The target was a DUF4440 domain-containing protein from an unclassified Rhizobacter, and the sequence used may represent one domain of it. Its site combined aromatic side chains on strands, a long loop with exposed hydrophobic residues, and a short, more polar stretch of helix.

Target sequence: MTPDAWNFPSADERQRIDAVLETYTSSVSAGDSQRFESQLLDLKIPFSGVWSELPASANLVTIQDYAGFRKSIFESGKQFKQRFSNIRIEQVGSVAQVSLDYETALKDAAFDGKGWKVLHLLKVDGRWKIASEFFTRYPR

Starting binder, a 68-residue minibinder: SDDEGVVSGLSKAERNALLKRIAKQIIEMKKEGYSESAAELLVIDFRGQLSDKQTKILEKLVKVLFAN

Co-folded model of the target and the binder:
Amino acid sequence: MTPDAWNFPSADERQRIDAVLETYTSSVSAGDSQRFESQLLDLKIPFSGVWSELPASANLVTIQDYAGFRKSIFESGKQFKQRFSNIRIEQVGSVAQVSLDYETALKDAAFDGKGWKVLHLLKVDGRWKIASEFFTRYPR
Amino acid sequence: SDDEGVVSGLSKAERNALLKRIAKQIIEMKKEGYSESAAELLVIDFRGQLSDKQTKILEKLVKVLFAN
């Protein structure tokens, strides 16, 4: 096994991981916490990240587990829209890393700002599950 | 109470410091021409680290600043 070939998914595994990502954004946009949570390894997984401050000399750090994300997104009483782009996937066996650009806005607002996420996935009983998330959100 | 709604492991002192930094960020976003909804999203993203009272303070700040 060479390093340049061994850490990439097959087409079938890429499709399975893409389905997890599609469920991520569609469930956030629909406010469907049960569907979102079906893709998680556990409800106590890390969801941590930063918002860049203005001026861009420091960061606001959000150190939280999924409970914090659930409170922010699914328990806010607000509706969102979210999309992913520039998705990159590396995989060896039952472990995968996904990096991507994301945009989130309130449903009736224009997208204003963007971010970058890294997701770690584990394959459990034939299904990919989200095991952690790191993110950064940038000013425009 | 002051701690109601908090799901993070931050201390009260750390949450108070965070509140001040987020308030400063909201003021800077207004100055830089961001939308009210962008400032609302910032407050939403930190709800897990703040008490419900602190979240209400920031929501009110956004409304006041972006009304002008």

All structures and changes in binding were computed, and none was measured. In the starting model, the binder's second helix lay across target Trp51, Phe80, Lys71 and Ser72, while its first helix met target Leu54 and Leu60. Each variant was compared with its parent, the best design up to that point.

The Leu10Lys variant was predicted to bind on par with the parent. Neither side chain at this binder loop position made steady contact with the target, although binder Val7 lost its contact with target Ala67.

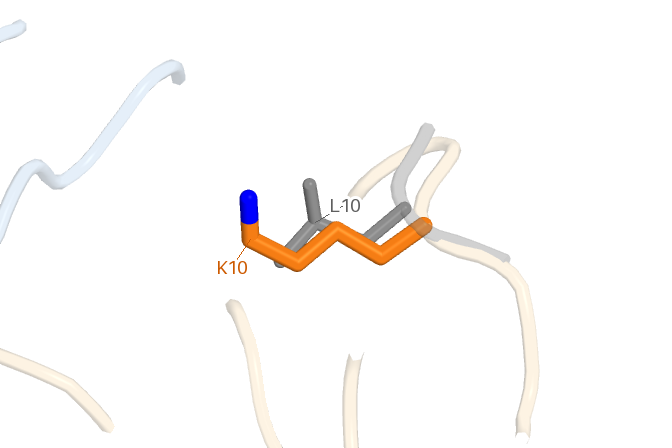
Leu10Lys, with no target residue near enough to draw; close-ups show old side chains in gray, new ones in orange and target residues in blue. Here and below, any dashes link polar atoms that lie close in one sampled model; a bond that most other predictions lack is treated as absent in the text.

Leu41Ala, Leu42Lys, Asp45Glu and Arg47Thr together gave a much worse predicted binder. Ala41 no longer reached target Trp51 or Phe80, and Glu45 lacked the aspartate's hydrogen bond to Trp51. Lys42 traded target Leu60 for a salt bridge with Glu53, and Thr47 hydrogen-bonded to target Ser72 but lost Glu75 and Ser76. The new polar contacts apparently could not offset these losses.

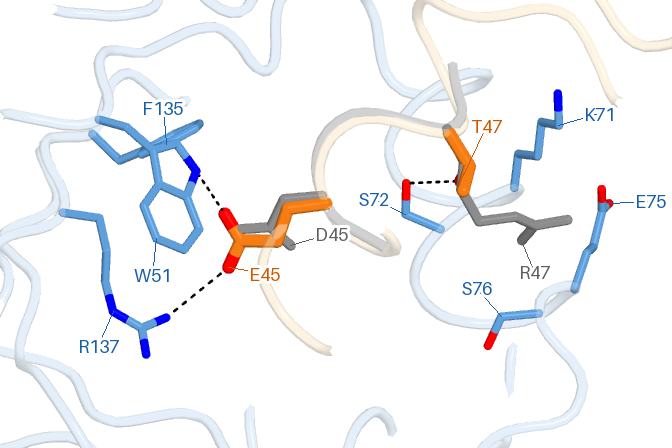
Asp45Glu and Arg47Thr, with target residues including Trp51, Lys71 and Ser72.

With Ile22Pro, Glu32Asp, Ser37Ala and Ile44Pro, binding was expected to be far poorer. The complex could not be modelled reliably. Ile44 had rested on target Ser72 and Phe80, whereas the other replaced residues only grazed the target. Proline lacks the backbone NH that helices rely on, so these prolines may have distorted the first and second helices.

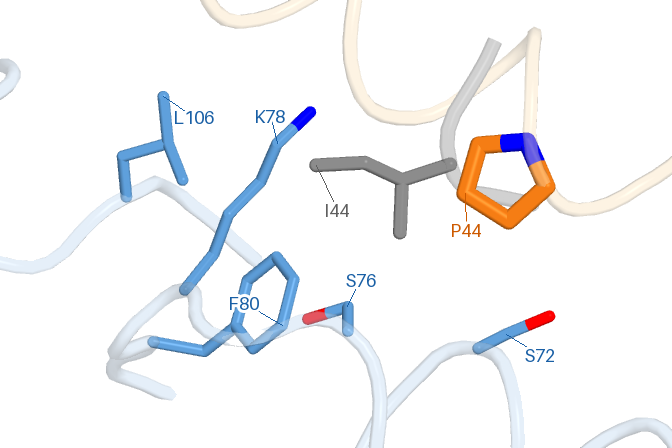
Ile44Pro, with target residues including Ser72, Phe80 and Leu106.

For Glu28Gln, computed binding matched that of the parent. The neutral amide, in the first helix, settled against target Leu54 and Pro55, where glutamate had made no lasting contact. Binder Leu41 meanwhile lost its contact with target Trp51.

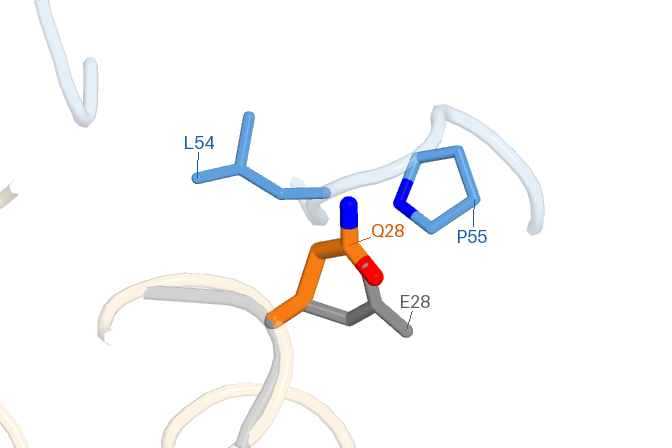
Glu28Gln, with target Leu54 and Pro55.

Ile22Leu, Ser37Leu, Arg47Lys and Gln49Ser yielded a far worse binder in the prediction. No dependable binding arrangement emerged. In the parent, Arg47 had hydrogen-bonded to the backbone of target Lys71 and Glu75, and Gln49 to that of Ile63. Shorter side chains may have missed these partners, but the cause was not isolated.

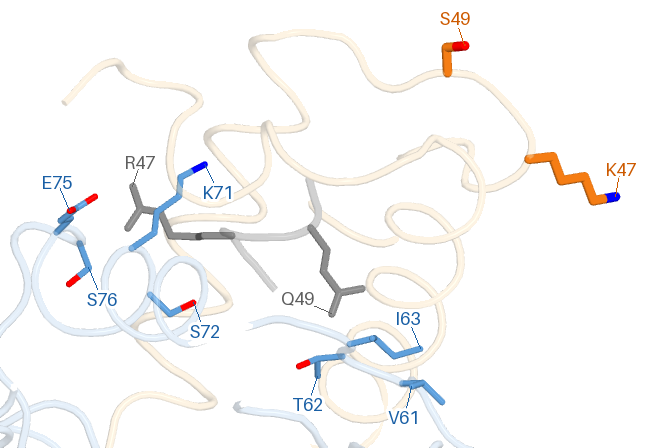
Arg47Lys and Gln49Ser, with the variant laid onto the parent's pose, near target Thr62, Ile63, Lys71 and Glu75.

When Ile44Leu was made, predicted binding was comparable. Leucine kept the backbone hydrogen bond to target Ser72 and the packing against Phe80, although packing against Ser72 lapsed, as did that of binder Leu41 against target Trp51. Either aliphatic isomer appeared to suit this aromatic surface.

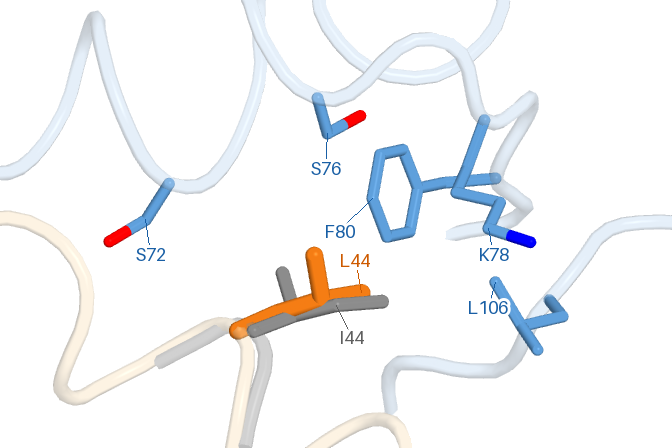
Ile44Leu, with target residues including Ser72 and Phe80.

The variant carrying Arg21Leu, Tyr34Trp, Leu41Val and Gln49Asp was modelled as binding about as well as the parent. Trp34 added a contact with target Pro55, and Asp49 added hydrogen bonds to target Thr62 and Gln64. Leu21 lost the hydrogen bond to the backbone of target Asn59, and the smaller Val41 kept target Trp51 but lost Phe80. Gains and losses may have cancelled.

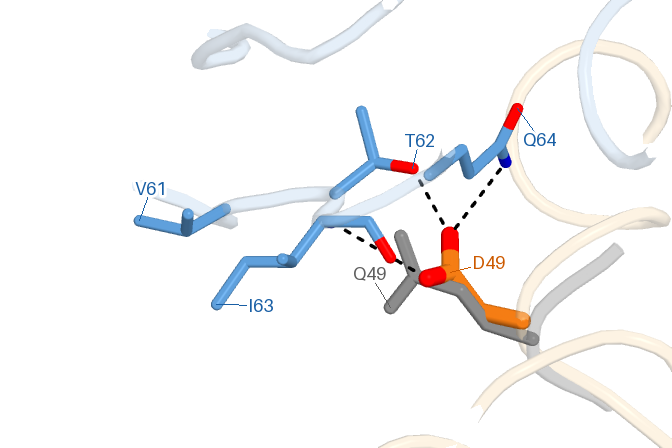
Gln49Asp, with target Val61, Thr62, Ile63 and Gln64.

Glu28Ser, Met29Tyr, Leu42Asp and Ile44Leu produced a much worse predicted binder. Its placement on the target was uncertain. Ile44Leu had been tolerated alone, and positions 28 and 29 had no stable target contacts in the parent. Asp42 was thus a plausible cause, since it put a charge where leucine had lain against target Trp51 and Leu60.

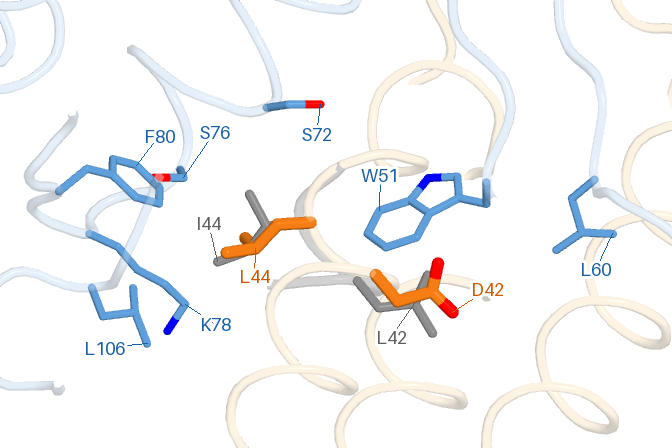
Ile44Leu and Leu42Asp, with target residues including Trp51, Leu60 and Phe80.

With Ala38Leu, binding was expected to be better. Alanine, in the second helix, had only brushed target Trp51 and Asp112, whereas leucine packed against both and against Pro139. The larger nonpolar side chain probably filled unused space beside the indole ring. Binder Lys24 and Gln25 also gained contacts with target Ala56 and Ala58, respectively. This variant became the parent.

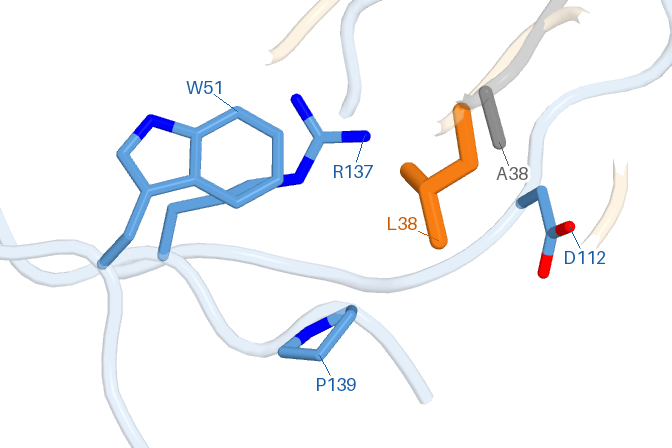
Ala38Leu, with target Trp51, Asp112, Arg137 and Pro139.

For the combination of Val7Ser, Lys24Pro, Asp45Glu and Leu50Lys, computed binding was far weaker than the parent's. Ser7 and Glu45 preserved their predecessors' contacts, including the hydrogen bond from position 45 to target Trp51. Pro24 largely lost target Ala56, and Lys50 lost a backbone hydrogen bond to target Lys71. The proline may have disturbed the first helix, where Gln25 also lost target Ala58 and Leu60.

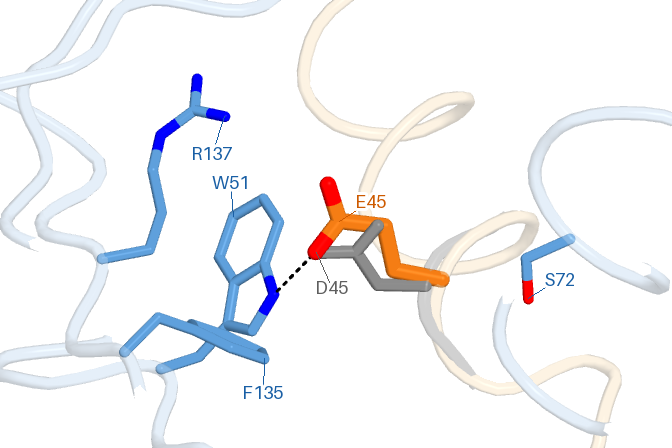
Asp45Glu, with target Trp51, Ser72, Phe135 and Arg137.

Leu42Trp gave a worse predicted binder. In this parent, Leu42 packed only against target Trp51, and tryptophan extended to Glu53 and Leu60. However, binder Lys24 and Gln25 lost contacts with target Ala56, Ala58 and Leu60. In this setting, the bulky ring may have shifted the first helix relative to the target loop.

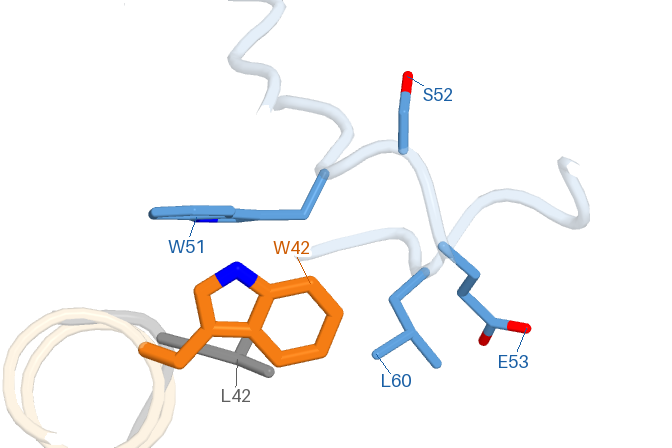
Leu42Trp, with target Trp51, Ser52, Glu53 and Leu60.

When Leu42Asn, Phe46Tyr, Arg47Val and Ser51His were combined, modelled binding was poorer. Asn42 still met target Trp51, but with a polar amide, and Tyr46 lost target Trp51 and Val61. Val47 lost target Ser76 and the side-chain hydrogen bond to Lys71, while binder His51 made no lasting contact. Reduced nonpolar cover of target Trp51 was one possible explanation.

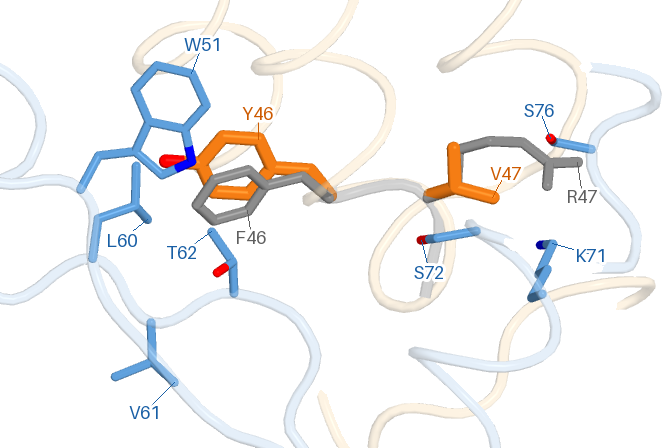
Phe46Tyr and Arg47Val, with target residues including Trp51, Val61 and Lys71.

Leu10Lys, now made in the Leu38 parent, was predicted to leave binding about level. The lysine only grazed target Gln64, consistent with a position at the margin of the interface.

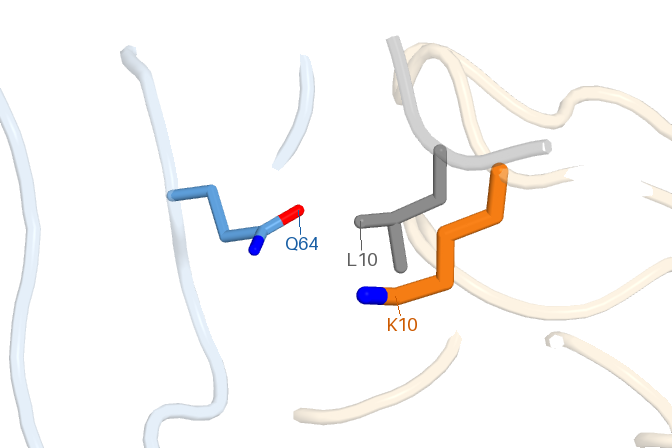
Leu10Lys, with target Gln64.

Leu10Lys, Lys24Glu, Leu42Trp and Arg47Ile together gave a better predicted binder. Trp42 packed against target Trp51, Leu54 and Leu60. Ile47 gave up the arginine's hydrogen bonds but stayed against target Lys71 and Ser72, while Glu24 lost target Ala56 and Lys10 remained marginal. Binder Leu18, Ile44 and Asp45 gained contacts with target Leu60, Lys78 and Thr62, respectively. Because Leu42Trp alone had been unfavorable, the accompanying changes may have let the ring sit in a more nonpolar spot, but none could be credited individually. All four were carried into the new parent.

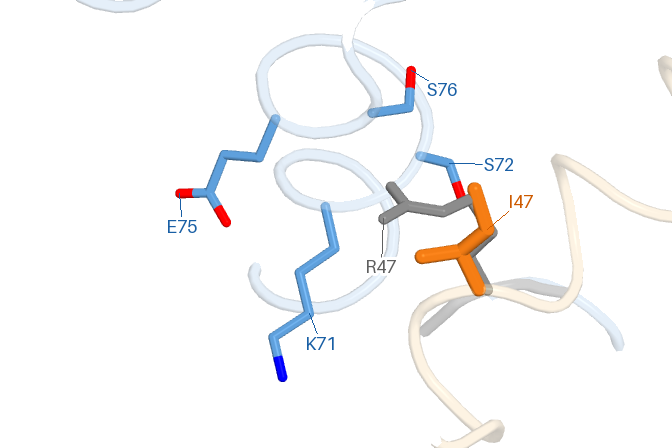
Arg47Ile, with target Lys71, Ser72, Glu75 and Ser76.

With Ser8Gly, binding was expected to be comparable. Serine had made no stable contact from this binder loop, and glycine only came close to target Gln64.

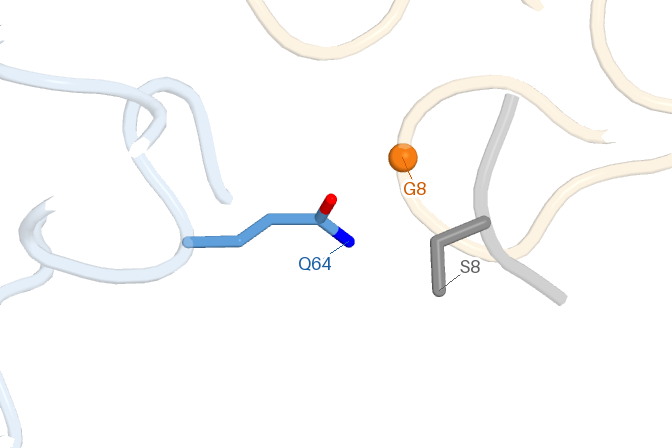
Ser8Gly, with target Gln64.

The Asn16Asp variant had computed binding similar to the parent's. Neither residue at this position in the first helix engaged the target, so the added charge presumably had little to act on.

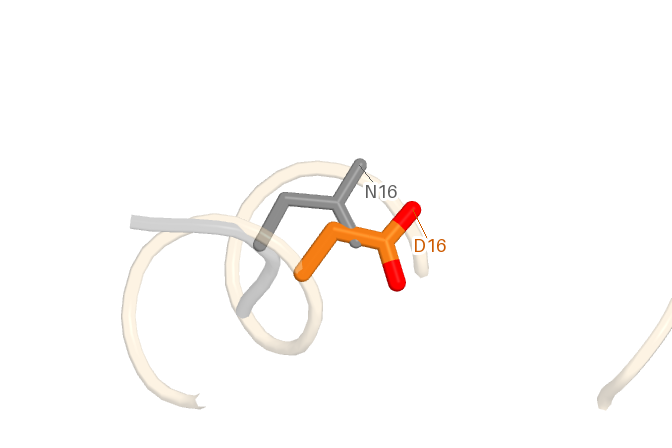
Asn16Asp, with no target residue near enough to draw.

Val6Glu brought no appreciable change in predicted binding. This binder loop position had no persistent contact before or after, although binder Met29 gained one with target Pro55.

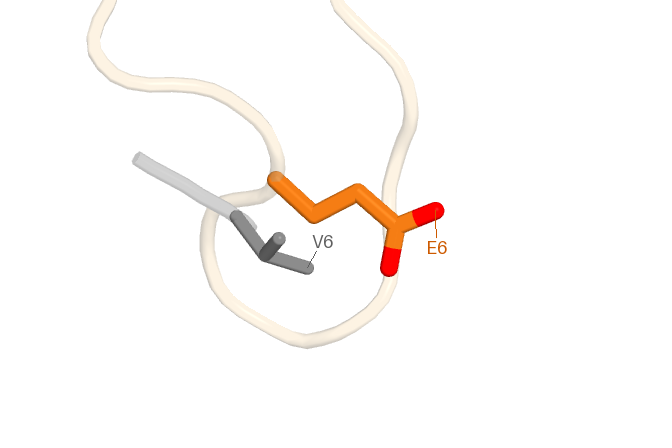
Val6Glu, with no target residue near enough to draw.

The best design overall therefore carried Ala38Leu together with Leu10Lys, Lys24Glu, Leu42Trp and Arg47Ile. It was predicted to bind far better than the starting design, and its interface was modelled with confidence.

Final binder sequence: SDDEGVVSGKSKAERNALLKRIAEQIIEMKKEGYSESLAELWVIDFIGQLSDKQTKILEKLVKVLFAN

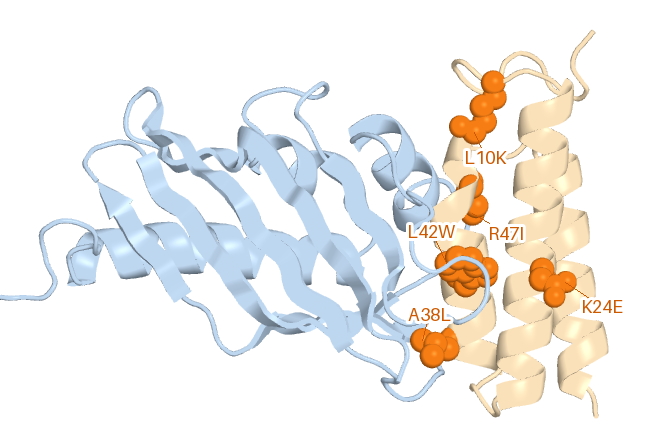
The whole final complex, with the target in pale blue, the binder in pale orange and side chains that differ from the start as orange spheres.

The predictions favored an intact second helix presenting a broad nonpolar face. Binder Leu38, Leu41 and Trp42 surrounded target Trp51, an aliphatic residue at position 44 covered target Phe80, and Phe46 met target Leu60 and Thr62. Leucine at position 38 was the only change to improve predicted binding by itself, whereas tryptophan at 42 and isoleucine at 47 were favored only as part of a combination. Polar support came from binder Ser35, Asp45 and Gln49, which hydrogen-bonded to target Asp112, Trp51 and Gln64, respectively, and from a salt bridge between binder Glu59 and target Lys78. The changes tested at positions 6, 8, 10, 16 and 28 mattered little on their own. The predictions argued against helical prolines, polar or charged residues at 42, alanine at 41 and glutamate at 45, although each was tested only alongside other changes.